# Side-chain replacements in a minibinder against the C-deglycosylation enzyme beta subunit

The target was the beta subunit of a C-deglycosylation enzyme from Actinomycetes, possibly a single domain of it.

Target sequence: MLEREIIQNRGVENVVEDGEVTGFRFLVRMPNYRGAYGRLIDGIDVRVGDHHWERTIPLWTLHGAQYSLDELQASHLDVHWDLDEPAVITVPHPGGLAPGVHDFDIEIAIHAPYIPARFQPSLFHASRKVTVVA

Starting binder: GNVKYEDLTEIKREILAVIIFAERERREIGGELIEALRNGESIDSKEVQILIEQYEFLRNLYDKYAPMLKKAMQ

Predicted complex (target, then binder):
């Protein structure tokens, strides 16, 4: 069941590729009052401790398929981020996160169709202390 | 300064559109919430909790934009 918070305290883990830790991943719920097609996602700015990844860097996994932001924004892609299924955010970070408590700070940017262009994108801020276990 | 009247009117219209959207959508979500409860859904159910969150989001959207309209009226 999804937590009320945008950043989920479960599912945080390092990513291993070919025997090497290449990054970490975590779960975020849709912050808007309804779901959005992937092409409306403008990205997610991620800060963990002293590290920062600009909005376009993190990868998005929706319905089990992983996308870069450029792939999500391709006009023919019909993937949807639903209210009841979290997105998995994968951040490239050689060596991943050390075990312990980390301060996560994010900003999700989404085009909301009901908001005039002058006020786009909609920005959703969240912060949470997250425990990484080995 | 040099802001034209029609530019100010356009901003007011945009803000009003958001306010109208927020009120209309909240009314529809409220109706869905009432219907779910009349059909015996628990307040703790996933469906009802989502409707409550949507309702609160739309109230907050209204609260964000309504003061902006008041200020834009000079």
């Amino acid at each position: 069941m999804l937590e009320r918070e945008i950043i989920q305290n479960r599912g945080v883990e390092n990513v291993v590729e070919d025997g090497e830790v290449t990054g970490f991943r975590f779960l975020v719920r849709m912050p808007n009052y309804r779901g959005a097609y992937g092409r409306l996602i403008d990205g997610i700015d991620v800060r963990v401790g002293d590290h920062h990844w600009e909005r376009t860097i993190p990868l998005w996994t929706l319905h089990g398929a992983q996308y870069s932001l450029d792939e999500l924004q391709a006009s023919h892609l019909d993937v949807h981020w639903d209210l009841d299924e979290p997105a998995v955010i994968t951040v490239p970070h050689p060596g991943g996160l050390a075990p312990g408590v980390h301060d996560f700070d994010i900003e999700i940017a989404i085009h909301a169709p009901y908001i005039p262009a002058r006020f786009q994108p909609s920005l959703f801020h969240a912060s949470r202390k997250v425990t990484v276990v080995a | 300064g040099n802001v034209k009247y029609e530019d100010l009117t356009e901003i007011k219209r945009e803000i009003l559109a958001v306010i109208i959207f927020a009120e209309r959508e909240r009314r529809e979500i409220g109706g869905e919430l009432i219907e779910a409860l009349r059909n015996g859904e628990s307040i703790d159910s996933k469906e009802v909790q989502i409707l409550i969150e949507q309702y609160e989001f739309l109230r907050n959207l209204y609260d964000k934009y309504a003061p902006m309209l008041k200020k834009a009226m000079q």

Every structure and outcome here was computed, and no binding was measured.

## Helix 1 and its neighbors across the interface

Following the binder replacements I11V, F21Y, D63N and Y65F, predicted binding was enhanced. On helix 1, Y21 kept the old ring's packing against target Y33 and Y114 and added a hydrogen bond to Y33, a plausible source of the gain. V11 still met target R118, F65 on helix 2 still met target I115 and F119, and position 63 stayed clear of the target. All four were carried forward as the baseline, the best design so far.

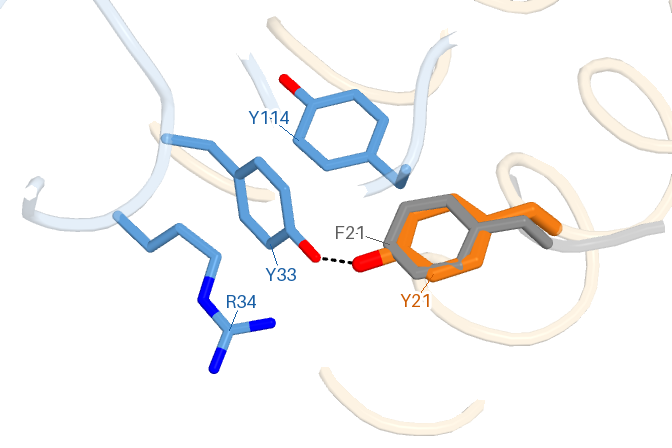
F21Y near target Y33, R34 and Y114, with the old side chain gray, the new one orange and target residues blue. Here and below, any dashes link polar atoms that lie close in one sampled model; the text counts only contacts that most of the models share.

E10T, E14V, K46E and M68Y, when placed in the baseline, shifted predicted binding sharply for the worse, and no reliable bound structure emerged. Binder E14 had formed a salt bridge with target R118, and binder K46 with target D84. Valine cannot pair with arginine, and glutamate would be expected to repel aspartate.

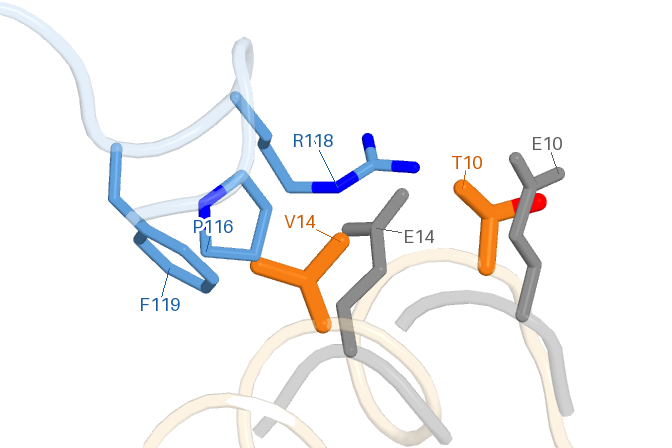
E14V and E10T laid onto the earlier design's pose, with target P116, R118 and F119.

With Y21F, K46R, I50F and Q54Y, predicted binding went far down, and the binder could not be placed with confidence. F21 lacked the hydroxyl that had bonded to target Y33, while Y54 put a bulky ring where glutamine had bonded to that residue's backbone. Since the starting design tolerated F21, the helix 2 replacements were the likelier cause.

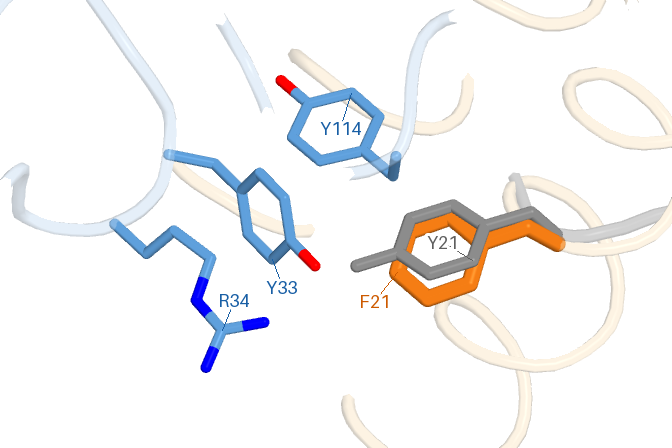
Y21F laid onto the earlier design's pose, with target Y33, R34 and Y114.

Applied to the baseline, Y21R and F57W strongly disfavored predicted binding and left the pose uncertain. Both original rings had packed against target Y33, with binder F57 also reaching target N32 and F124. Arginine may have been a poor substitute for a ring, or tryptophan too large.

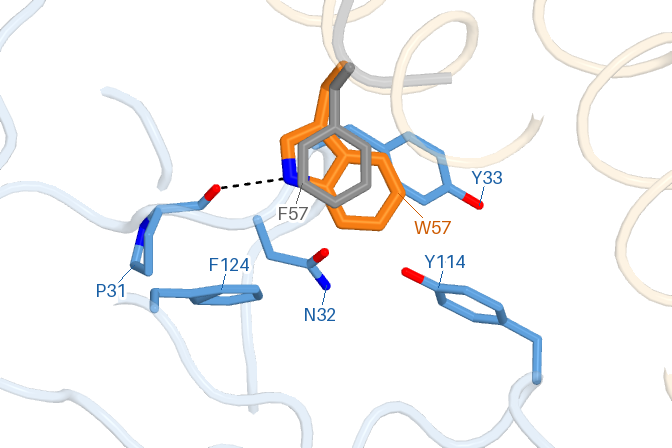
F57W with target P31, N32, Y33, Y114 and F124.

E14Y and E56L on the binder sent predicted binding far below the baseline, again without a dependable pose. The glutamates had formed salt bridges with target R118 and R4, respectively, so lost charge pairing was a reasonable explanation.

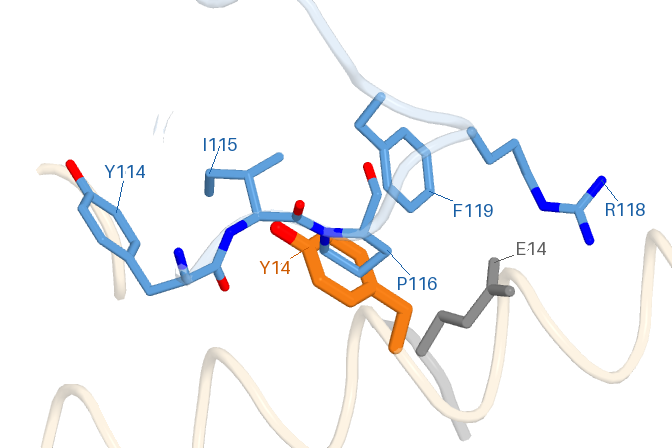
E14Y laid onto the earlier design's pose, with target Y114, I115, P116, R118 and F119.

Compared with the baseline, the candidate with V11W, I15W, E53Y and L61W was predicted to be far worse. Binder Y53 traded salt bridges with target R4 and R29 for hydrogen bonds and packing around target R29, P31 and N32. W11 and W15 kept their predecessors' partners, but W61 lost target Y114, and binder Y21 and Q54 stopped packing on target Y33. The larger rings may have pushed the helices out of position.

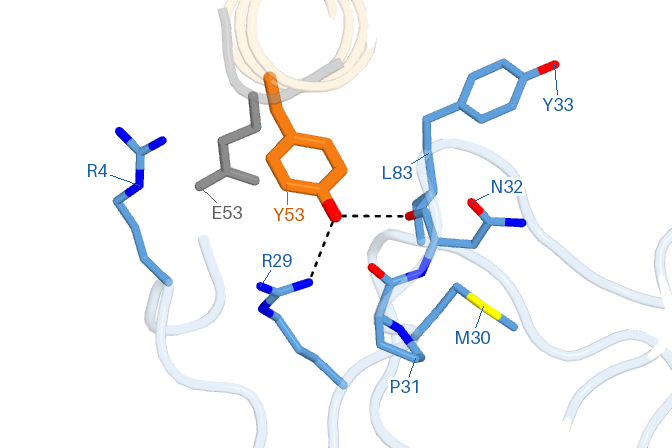
E53Y with target R4, R29, M30, P31, N32, Y33 and L83.

Following E10N and V11H, predicted binding was greatly reduced. Binder position 10 lost its faint contact with target R118. H11 gained a hydrogen bond to that arginine, but binder I15 came away from target F119, suggesting that the new bond did not repay the lost hydrophobic packing.

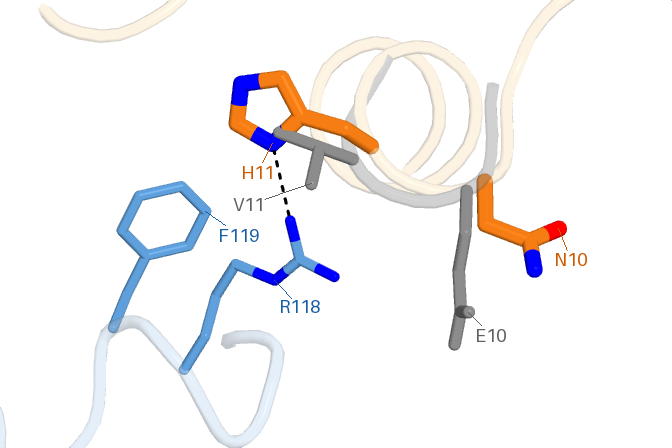
V11H and E10N with target R118 and F119.

## Helix 2 and the surface around target R4 and R29

N60D and P67E, when placed in the baseline, shifted predicted binding favorably. Neither position touched the target steadily before or after, so contacts did not explain the gain. Removing a proline may have steadied helix 2, or extra negative charge may have suited the target's arginines. Both replacements were kept.

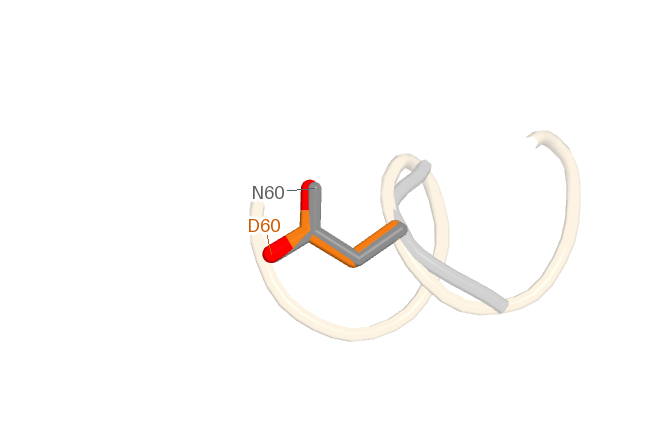
N60D, with no target residue close enough to be drawn.

With D7E and E53L, predicted binding stayed about where it was. Binder position 7, in a loop, remained away from the target. L53 gave up the salt bridges to target R4 and R29 but still packed on R4, suggesting that this charge pairing was dispensable. The baseline was unchanged.

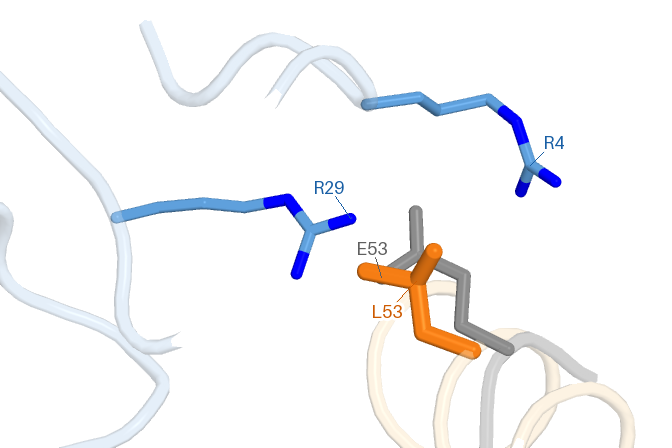
E53L with target R4 and R29.

Applied to the baseline, K12Q, E47K, E53L and F57Y favored predicted binding. Binder Y57 kept the contacts of phenylalanine and added packing and a hydrogen bond with target Y114. L53 lay against target R4 and R29, whose long side chains offer nonpolar surface. Binder I50 also settled onto target L83 and D84, and binder L61 reached target I115, while positions 12 and 47 made no steady contact. Y57 was a plausible contributor, though not tested alone, and all four entered the baseline.

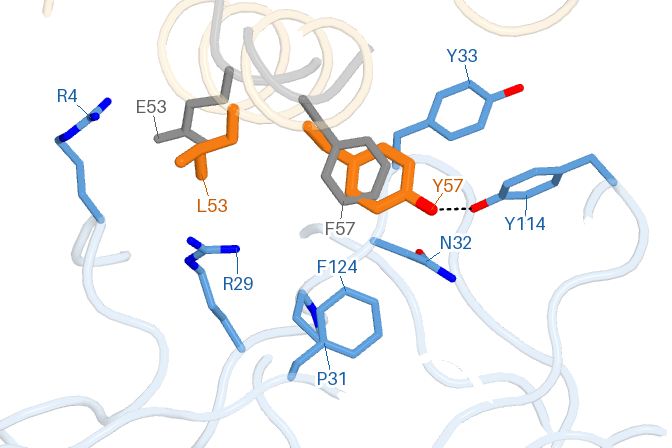
F57Y and E53L with target R4, R29, P31, N32, Y33, Y114 and F124.

I15L, K46L, E56A and L61Y on the binder put predicted binding far below the baseline. L15 still met target F119, but L46 exchanged a backbone hydrogen bond with target D84 for packing on target L2, and A56 could not pair with target R4. Binder positions 57 and 61 both lost target Y114. The added nonpolar contacts apparently did not make up for these losses.

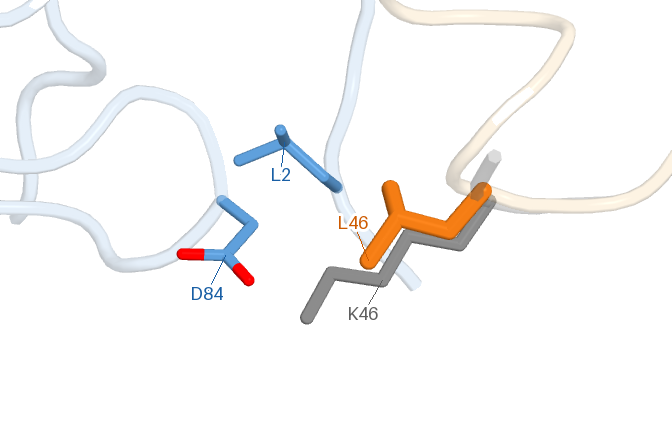
K46L with target L2 and D84.

Against the baseline, V11E, E23A, L53W and M68K gave a worse prediction. Binder W53 left target R4 for P31 while keeping R29, and K68 only grazed target F119, where methionine had packed. E11 formed no salt bridge with target R118, and position 23 stayed out of contact. Binder Y57 and L61 also lost packing on target Y114 and I115, respectively, suggesting a looser hydrophobic fit.

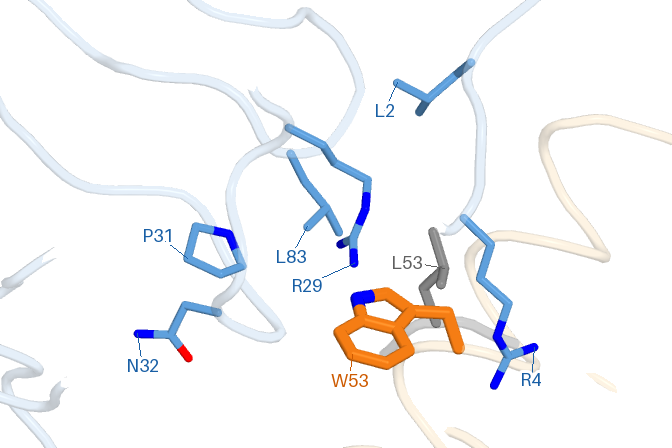
L53W with target L2, R4, R29, P31, N32 and L83.

## Target Y33, Y114 and the surrounding loops

Following V11A, E14D, E25K and F65Y, predicted binding was reduced. Binder A11 and D14 both held on to target R118, with the salt bridge intact. K25, however, lost the glutamate's hydrogen bond to target Y33 and brought positive charge near target R34. Binder L61 and Y65 both lost target I115, which may have added to the cost.

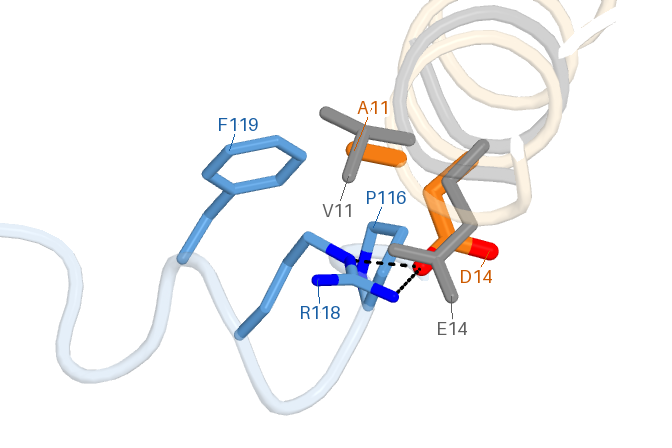
E14D and V11A with target P116, R118 and F119.

E25I, I50N, E56L and F65Y, when placed in the baseline, shifted predicted binding steeply downward. Binder I25 packed on target Y33 without hydrogen bonding, N50 lost the isoleucine's packing on target L83 and D84, and L56 lost the salt bridge to target R4. Y65 kept its partners. A hydrogen bond that binder Y21 made to target R34 in the baseline also disappeared. Polar and nonpolar groups seemed to have been swapped in unsuitable places.

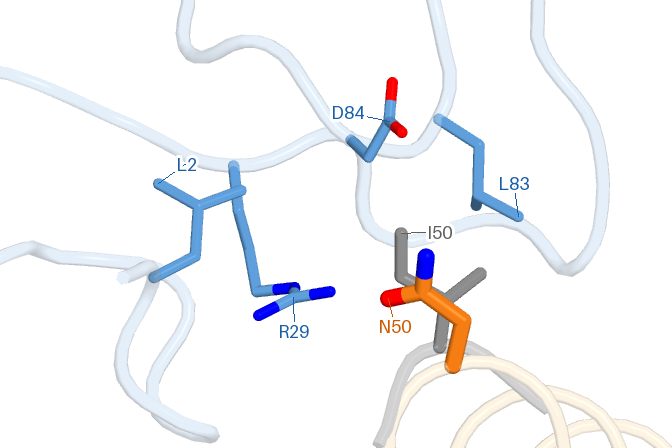
I50N with target L2, R29, L83 and D84.

With E10V, Y21M, I50H and M68Y, predicted binding went down. Binder M21 still touched target Y114 but, lacking the ring and hydroxyl, lost target Y33 and R34. Binder E25 lost its hydrogen bond to Y33 as well, and H50 lost target L83. Positions 10 and 68 kept their contacts, pointing to the weaker hold on Y33 as a likely cause.

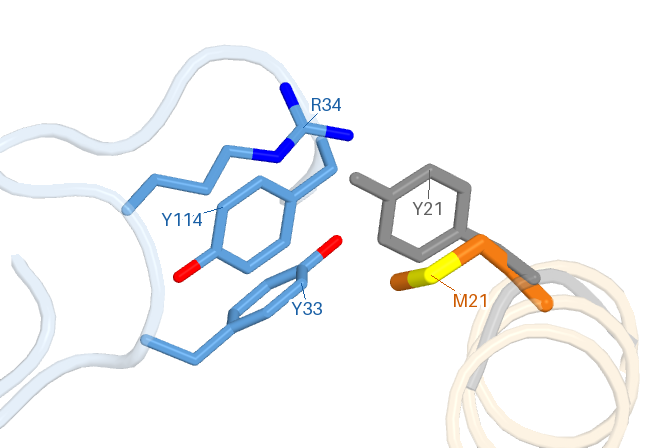
Y21M with target Y33, R34 and Y114.

Applied to the baseline, Y21F, R24K, Y57F and F65Y disfavored predicted binding. Binder F21 kept its packing but lost the hydrogen bonds to target Y33 and R34, and F57 lost target Y114 altogether. Position 24 stayed out of contact, and Y65 kept its partners. This supported a role for the hydroxyls at 21 and 57, without separating their effects.

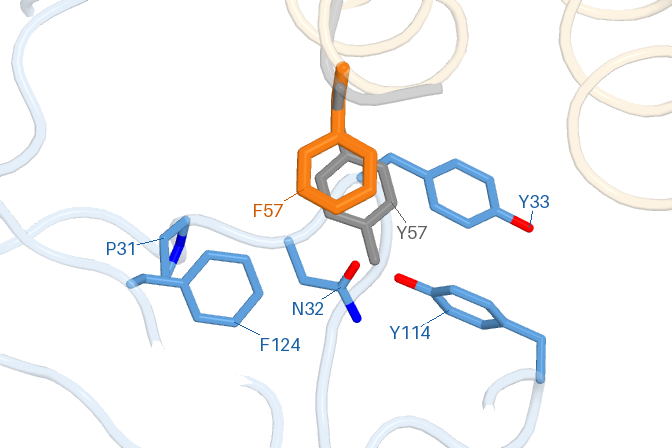
Y57F with target P31, N32, Y33, Y114 and F124.

E25K, L53I, Q54L and Y57W on the binder dropped predicted binding far below the baseline, with no trustworthy pose. Binder E25 and Q54 had hydrogen-bonded to target Y33, and binder Y57 to target Y114. Changing all three together probably dismantled that network.

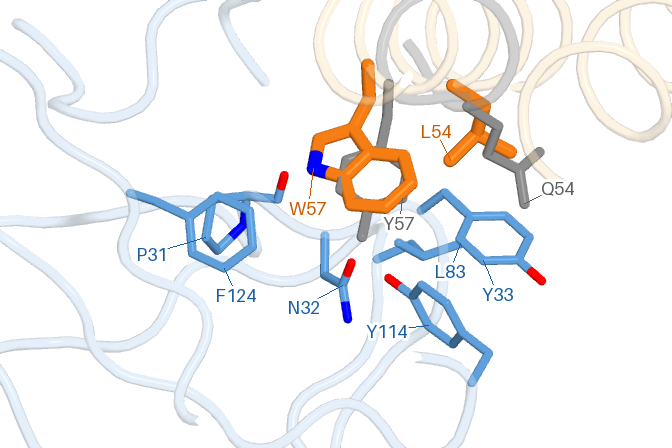
Y57W and Q54L with target P31, N32, Y33, L83, Y114 and F124.

Relative to the baseline, E10D, Q54I, L61M and F65Y were predicted to be far worse. Binder I54 packed on target Y33 and L83 as glutamine had, but could not bond to the Y33 backbone. M61 lost target I115, and binder Y57 stopped packing on target Y114, while D10 and Y65 kept their contacts. New salt bridges from binder E25 to target R34 and binder K46 to target D84 did not rescue the candidate.

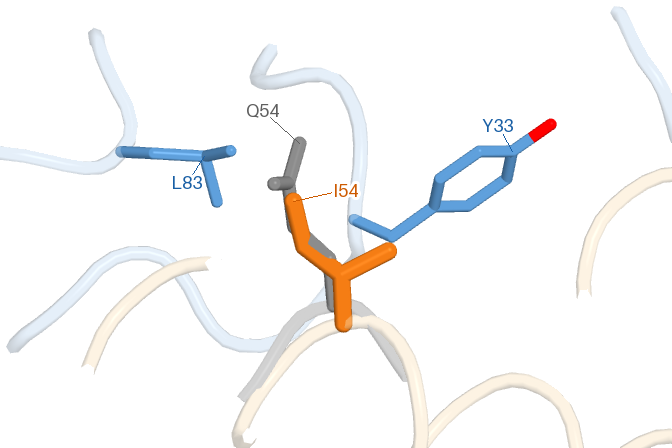
Q54I with target Y33 and L83.

## The interface as a whole

The best design carried I11V, K12Q, F21Y, E47K, E53L, F57Y, N60D, D63N, Y65F and P67E. It was predicted to bind far better than the start, with a confidently modelled interface.

Best binder: GNVKYEDLTEVQREILAVIIYAERERREIGGELIEALRNGESIDSKKVQILILQYEYLRDLYNKFAEMLKKAMQ

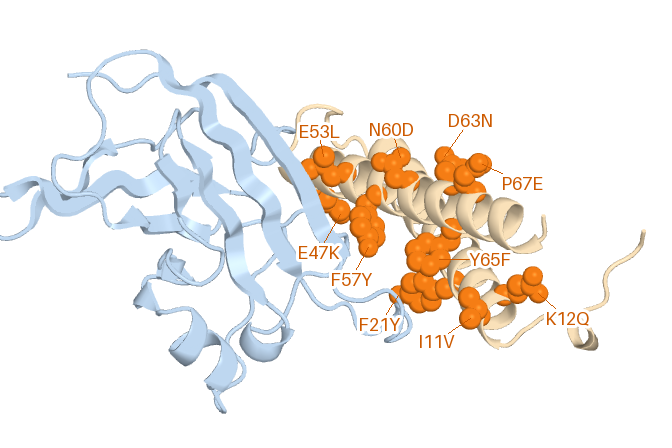
The final complex, with the target pale blue, the binder pale orange and side chains that differ from the start as orange spheres.

Because replacements came in groups, the preference at any one position was an inference. The predictions favored a binder centered on target Y33 and Y114, with tyrosines at binder positions 21 and 57 supplying both rings and hydroxyls. Binder E25 and Q54 completed the hydrogen bonding to Y33, and binder L58 packed against it.

Around this center, the predictions favored nonpolar binder residues of modest size: V11, I15, V18, L61, F65 and M68 along the target loop from Y114 to F119, I50 against target L83, and L53 against target R4 and R29. They also favored acids at binder positions 14 and 56, facing target R118 and R4, and lysine at binder position 46 beside target D84.

Candidates were predicted to fare worse when they introduced tryptophan at the interface, replaced the acids at 14 or 56 with uncharged residues, put lysine at 25, or gave up the hydrogen-bonding side chains at 21, 54 or 57.